Student: The target is the UPF0235 protein C15orf40 homolog from Muroidea, with this sequence: MPKKAGATSKGKNQTKEPETPPPPTGPVATDSKGFVTIAIHAKPGSKQNAVTDLNTEAVGVAIAAPPSEGEANAELCRYLSKVLDLRKSDVVLDKGGKSREKVVKLLASTTPEEVLEKLRTEAEKK

The starting design is a minibinder of 80 residues: SYYEMERRLNSIIYDMRYLLDEAKYLKYNGASDYEIKDVLEEIFSILDNRVKYLWKEYNYVPSEELYDVIDEAYYIYDSL

Predicted starting complex, target first:
Amino acid sequence: MPKKAGATSKGKNQTKEPETPPPPTGPVATDSKGFVTIAIHAKPGSKQNAVTDLNTEAVGVAIAAPPSEGEANAELCRYLSKVLDLRKSDVVLDKGGKSREKVVKLLASTTPEEVLEKLRTEAEKK
Amino acid sequence: SYYEMERRLNSIIYDMRYLLDEAKYLKYNGASDYEIKDVLEEIFSILDNRVKYLWKEYNYVPSEELYDVIDEAYYIYDSL
Repeated sequence: MPKKAGATSKGKNQTKEPETPPPPTGPVATDSKGFVTIAIHAKPGSKQNAVTDLNTEAVGVAIAAPPSEGEANAELCRYLSKVLDLRKSDVVLDKGGKSREKVVKLLASTTPEEVLEKLRTEAEKK
Repeated sequence: SYYEMERRLNSIIYDMRYLLDEAKYLKYNGASDYEIKDVLEEIFSILDNRVKYLWKEYNYVPSEELYDVIDEAYYIYDSL
């Protein structure tokens, strides 16, 4: 049985050539195809969903689901769709299915600024 | 209670770590990928059954040590 190869979907990390300063100022960026992405530090097994912190590297998200891979990933995307006021189908896990360090991709027309503002608002309420 | 949940979680993690050590032993000794994956799949079964049930019963499970075991199991699994 060959191992599962190619899980390293390589969104070209370097396609943002003009941005050479310290890493982008926040965890919300645009990928090489123009989709907005969110770096997530996942905290599954929690009692309730919450945006727990926003730092320069990732958005901390407590996830109210068992730490089973499929359930935590599905609940993360569902929760974020509600926070960002997007359809569930527009919020997909791009990287980190088996990792607590995840990247979520947004398939809707939006901007990193709009996304970050909604995440910040949610963090302040919870 | 939290005490009861923690005791049961620790028992589950102990069982998962035992299986993880068994998988590592098999890999070190040159067992087939199939044999190694078979042991690791028992870990995933514990996650999908015992851990999931515990979470449903208590409505949360502290997950740092648990996720460390899961992360290592998947890392080995995906390398085979």

What is the site on the target like?

Tutor: It is mostly loops. One stretch of the target runs from Lys43 and Pro44, in a strand, into Gly45, Ser46 and Lys47. Another comprises Ala64, Ala65, Pro66, Pro67 and Ser68, followed by Glu69 and Glu71 in a helix. A positively charged loop contributes Lys98, Ser99 and Arg100. All structures and binding outcomes here are computer predictions, not measurements.

Student: We compare each variant with the best design so far, the reference. What does tyrosine 67 to valine do, in the binder's third helix?

Tutor: Predicted affinity decreases. A large aromatic side chain becomes a small branched one, but neither the starting design nor this variant can be placed reliably on the target, so contacts cannot explain the decline.

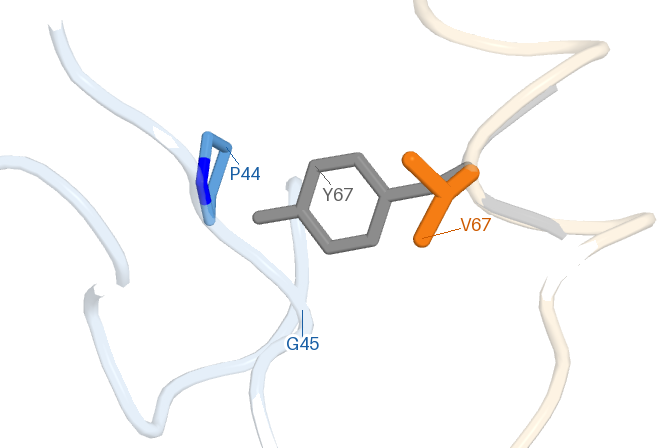
Tyrosine 67 to valine near target Pro44 and Gly45, with the old side chain gray, the new one orange and target residues blue. Here and below, any dashes link polar atoms that lie close in one sampled model; the text counts only contacts that most of the models share.

Student: And tyrosine 60 to tryptophan, in the loop between the binder's second and third helices?

Tutor: It is predicted to be harmless, with no real gain, so the reference stays. The residue remains aromatic, and the binding geometry remains uncertain.

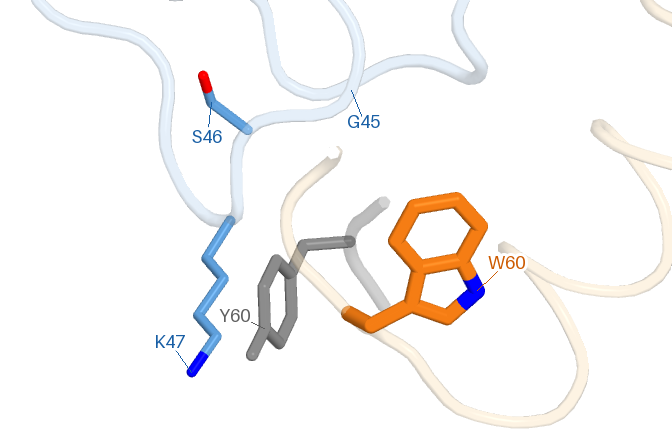
Tyrosine 60 to tryptophan, with target Gly45, Ser46 and Lys47.

Student: What about lysine 37 to alanine, in the second helix?

Tutor: Predicted affinity is about the same. There is no dependable picture of either complex, but this positive charge seems to matter little to the starting design.

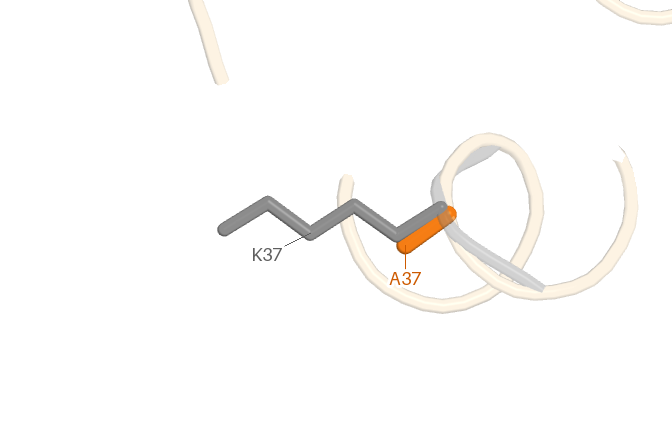
Lysine 37 to alanine, with no target residue close enough to draw.

Student: Further along that helix, how does tryptophan 55 to glycine fare?

Tutor: That variant is predicted to bind more weakly. Glycine removes a broad aromatic surface and tends to loosen helices. Either could contribute, though there are no trustworthy contacts to compare.

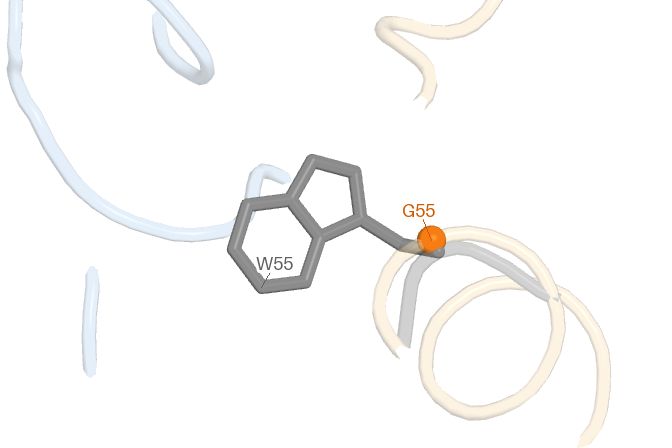
Tryptophan 55 to glycine, with no target residue within drawing range.

Student: What follows from changing leucine 47 to glutamine, also in the second helix?

Tutor: The substitution is predicted to be harmful. It puts a polar amide in place of a hydrophobic side chain, but with the binder's placement unresolved, the cause stays open.

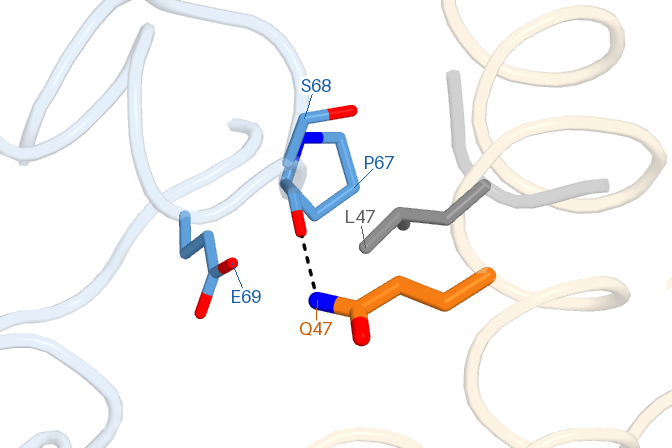
Leucine 47 to glutamine beside target Pro67, Ser68 and Glu69.

Student: And lysine 52 to histidine, in the same helix?

Tutor: Predicted affinity falls. Histidine is shorter than lysine and mostly uncharged, so reach or charge may count here, although neither complex is defined well enough to identify a partner.

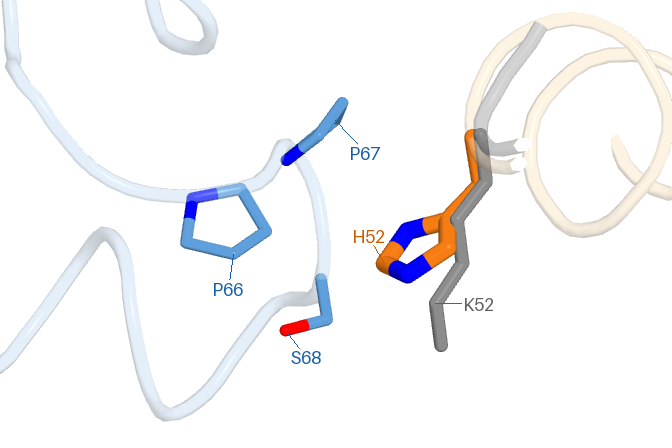
Lysine 52 to histidine, with target Pro66, Pro67 and Ser68.

Student: What does aspartate 33 to phenylalanine do, early in that helix?

Tutor: It leaves predicted binding essentially unchanged and is not kept. Trading an acid for a hydrophobic ring is a big chemical change, yet the binder still has no clear position on the target.

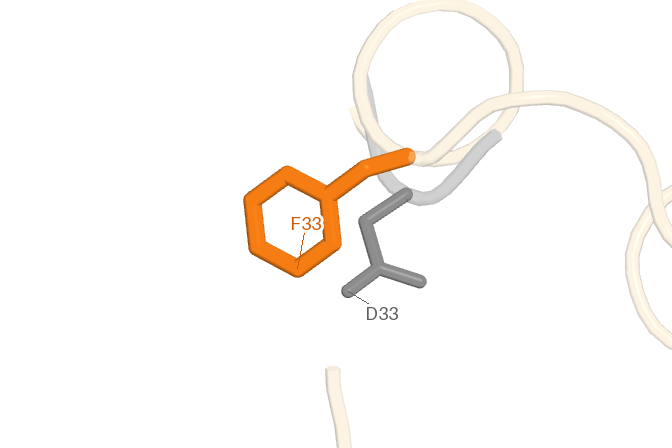
Aspartate 33 to phenylalanine, with no target residue near enough to show.

Student: Back in the loop, what about tyrosine 60 to isoleucine?

Tutor: Weaker binding is predicted. Since tryptophan is tolerated and isoleucine is not, the position may prefer an aromatic ring. That inference rests on the substitutions alone, without reliable contacts.

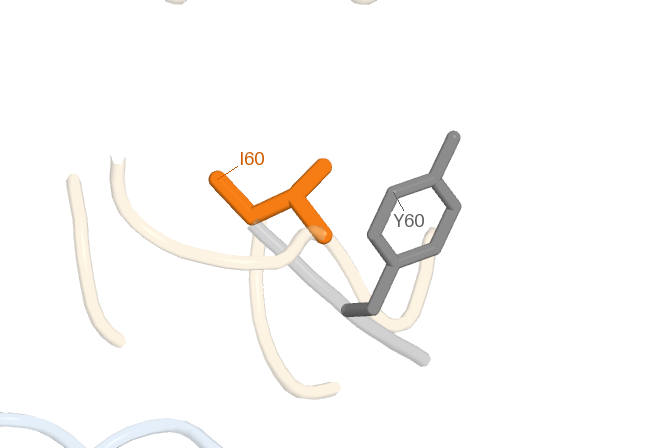
Tyrosine 60 to isoleucine, with no target residue close enough to appear.

Student: How does leucine 47 to phenylalanine compare?

Tutor: This one is predicted to be harmful, and the starting design remains the reference. The docking is again uncertain, but hydrophobic character alone is apparently not enough to replace leucine.

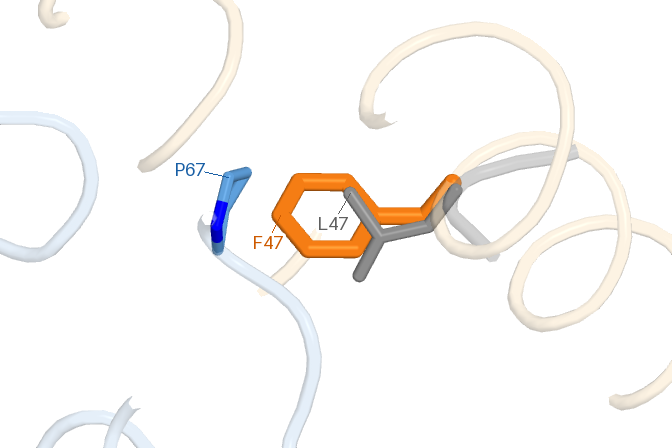
Leucine 47 to phenylalanine near target Pro67.

Student: What happens with isoleucine 70 to methionine, in the third helix?

Tutor: Predicted affinity increases, and this variant becomes the reference. The binder now takes up a well-defined position, with its Met70 resting against target Pro67. Methionine is unbranched, flexible and comfortable in helices, so it may fit the proline ring in a way that isoleucine cannot.

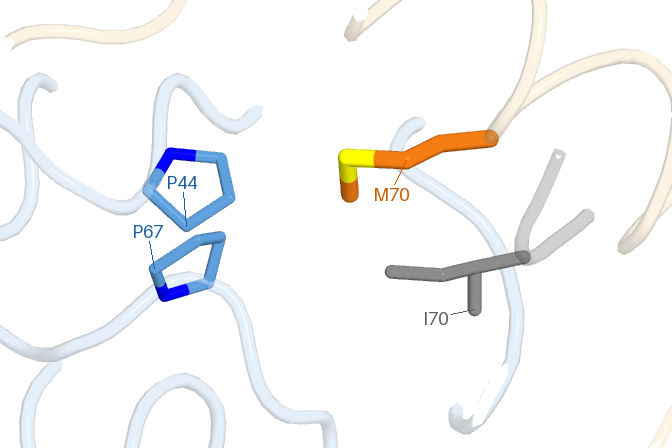
Isoleucine 70 to methionine, with target Pro44 and Pro67.

Student: With Met70 carried forward, what does the neighboring substitution, aspartate 71 to alanine, do?

Tutor: The variant is predicted to bind much more weakly. In the reference, binder Asp71 forms a salt bridge with target Arg100. Alanine has no charge to offer, and the complex loses its clear arrangement, which suggests that this pairing helps anchor the third helix.

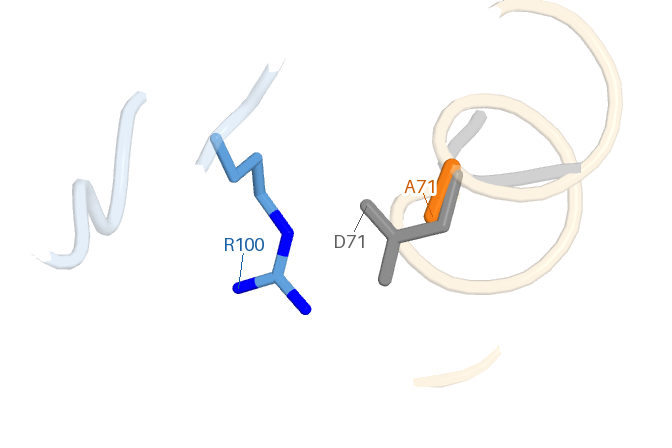
Aspartate 71 to alanine beside target Arg100.

Student: And proline 62 to tyrosine, in the loop before that helix?

Tutor: Predicted affinity drops sharply. Binder Pro62 nestles against target Gly45 and Pro67, whereas the tyrosine variant cannot be placed with confidence. A bulky ring may be too much for a spot where the chains approach so closely.

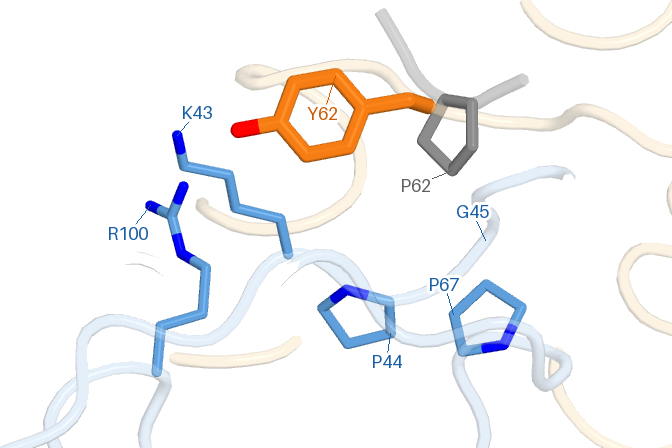
Proline 62 to tyrosine among target Lys43, Pro44, Gly45, Pro67 and Arg100.

Student: What about tryptophan 55 to histidine?

Tutor: It is predicted to be very harmful. Binder Trp55 lies across target Gly45, Ala64, Ala65 and Pro66 and hydrogen bonds to the Gly45 backbone. With histidine, no dependable binding mode remains. The large indole probably spans the two target loops as neither histidine nor glycine can.

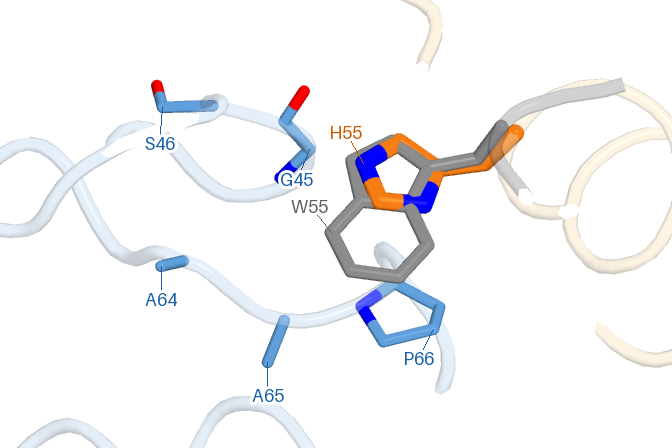
Tryptophan 55 to histidine, with target Gly45, Ser46, Ala64, Ala65 and Pro66.

Student: How does proline 62 to aspartate fare?

Tutor: It is predicted to bind far more tightly and becomes the reference. Where proline leans on target Gly45 and Pro67, Asp62 makes a backbone-to-backbone hydrogen bond with Gly45. Proline lacks an amide hydrogen and restricts the chain, so the gain may owe more to a freed backbone than to the acid. Given the tyrosine result, a compact side chain probably matters too.

The neighbors also adjust. Binder Val61 gains its own backbone hydrogen bond with target Gly45 and loses contact with target Lys47, which binder Tyr60 now touches. The hydrogen bond from binder Trp55 moves from the backbone of target Gly45 to that of Ser46.

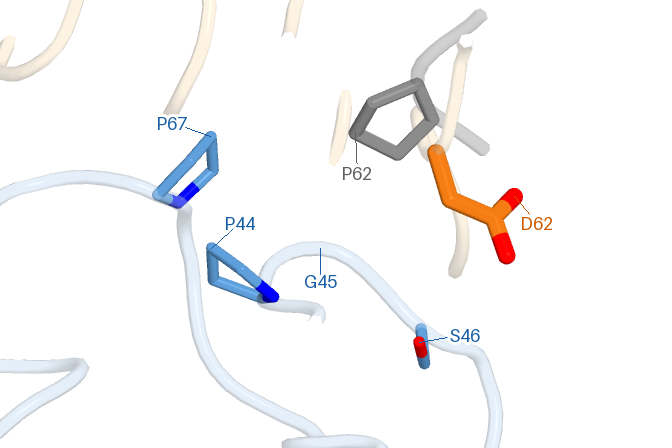
Proline 62 to aspartate, with target Pro44, Gly45, Ser46 and Pro67.

Student: The reference now carries Met70 and Asp62. What does tyrosine 74 to glutamine do, in the third helix?

Tutor: There is a large decrease in predicted affinity. Binder Tyr74 sits against target Lys98 and Ser99, and with glutamine the binder's position becomes uncertain. A flexible amide is probably a poor substitute for the flat surface of the ring.

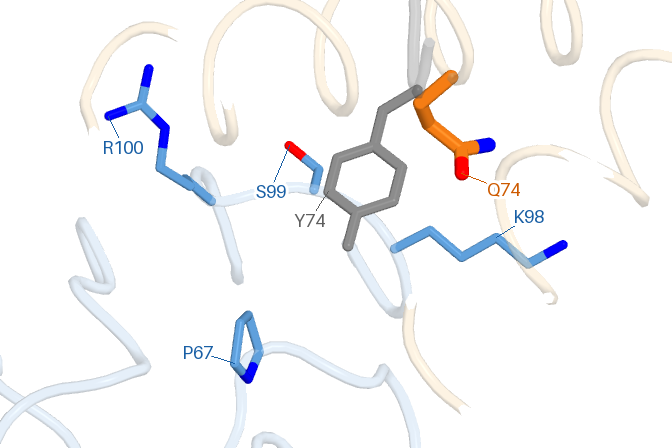
Tyrosine 74 to glutamine near target Pro67, Lys98, Ser99 and Arg100.

Student: And tyrosine 74 to glutamate?

Tutor: Much weaker binding is predicted here too. An acid might seem suited to target Lys98 and Arg100, yet no reliable complex emerges. Together, the two variants suggest that this position depends on aromatic packing, which an opposite charge does not replace.

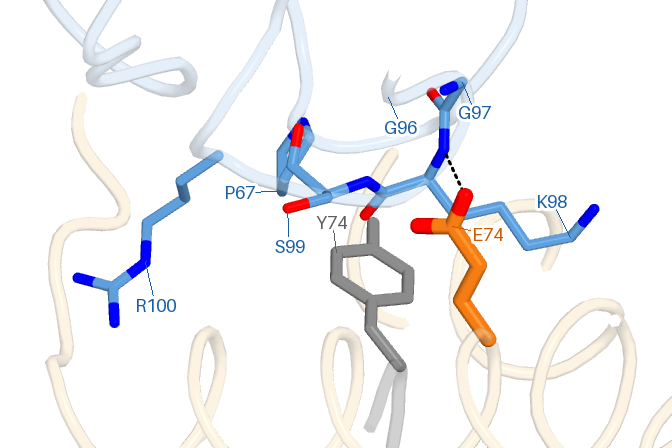
Tyrosine 74 to glutamate, with target Pro67 and the stretch from Gly96 to Arg100.

Student: Returning to the second helix, what about leucine 47 to tyrosine?

Tutor: The substitution is predicted to be strongly harmful. Binder Leu47 only grazes target Pro67 and Ser68, so those contacts hardly explain why the variant has no settled placement. As glutamine and phenylalanine also do worse, leucine's particular size and shape may suit the local packing, perhaps within the binder itself.

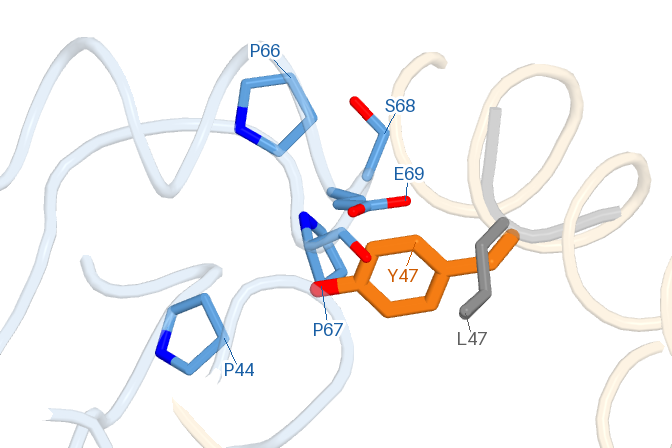
Leucine 47 to tyrosine, with target Pro44, Pro66, Pro67, Ser68 and Glu69.

Student: What comes of changing lysine 52 to tyrosine?

Tutor: Predicted affinity decreases greatly. Binder Lys52 lies against target Pro66 and Glu71 and forms a salt bridge with the glutamate. Tyrosine keeps the Pro66 contact but loses Glu71. This points to the charge pairing as the valuable part, in keeping with the histidine result.

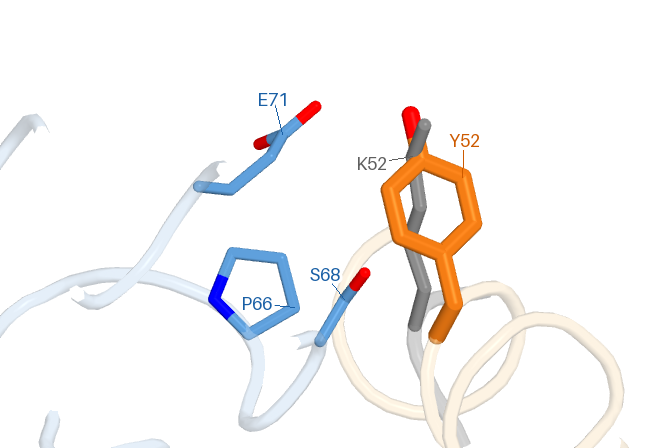
Lysine 52 to tyrosine beside target Pro66, Ser68 and Glu71.

Student: And tyrosine 60 to phenylalanine, in the loop?

Tutor: That is predicted to be helpful, and it joins the reference. Either ring rests on target Lys47, so the hydroxyl appears dispensable, while elsewhere binder Met70 gains a contact with target Arg100. The result fits an aromatic preference at position 60, though the local contacts do not show why phenylalanine does better than tyrosine.

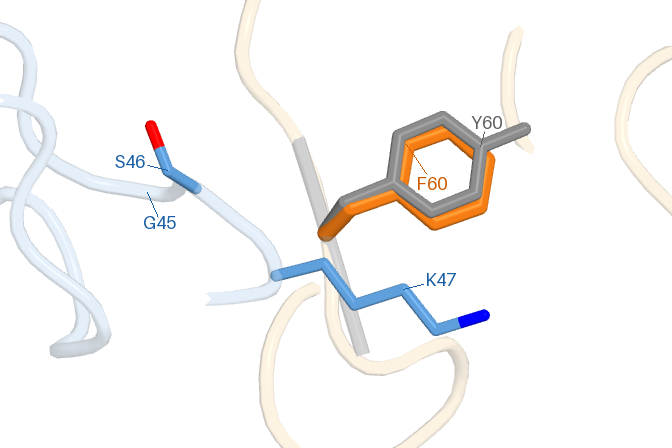
Tyrosine 60 to phenylalanine, with target Gly45, Ser46 and Lys47.

Student: Which design is best overall?

Tutor: The one combining isoleucine 70 to methionine, proline 62 to aspartate and tyrosine 60 to phenylalanine. It is predicted to bind far more tightly than the start, through a confidently modelled interface. Its sequence is: SYYEMERRLNSIIYDMRYLLDEAKYLKYNGASDYEIKDVLEEIFSILDNRVKYLWKEYNFVDSEELYDVMDEAYYIYDSL

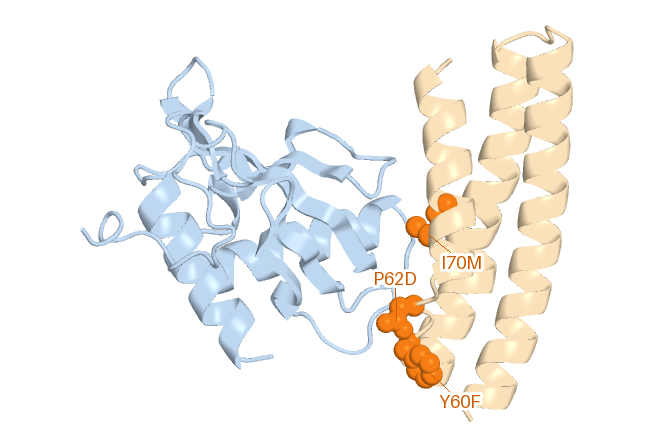
The whole final complex, with the target pale blue, the binder pale orange and the side chains that differ from the start as orange spheres.

Student: So what does this target want from a binder?

Tutor: The predictions favor a binder loop that pairs its backbone with target Gly45, as Val61 and Asp62 do. Position 62 does best with compact aspartate, and position 60 with phenylalanine against target Lys47.

They also favor nonpolar cover for the target's alanine and proline stretch: the large Trp55 over Ala64 to Pro66, and Val51 and the flexible Met70 against Pro67. Aromatic rings meet the basic patches, with binder Tyr67 on target Lys43, Pro44 and Arg100, and binder Phe44, Tyr74 and Tyr77 on target Lys98. Salt bridges join binder Lys52 to target Glu71 and binder Asp71 to target Arg100, while binder Asp48 hydrogen bonds to target Ser68. The roles of Phe44, Asp48, Val51, Val61 and Tyr77 rest on the modelled structure alone, since no variant changes them.

The predictions argue against shrinking binder Trp55, removing the ring at 60, 67 or 74, giving up either salt bridge, putting proline or a bulky ring at 62, and exchanging Leu47 for a polar or aromatic side chain.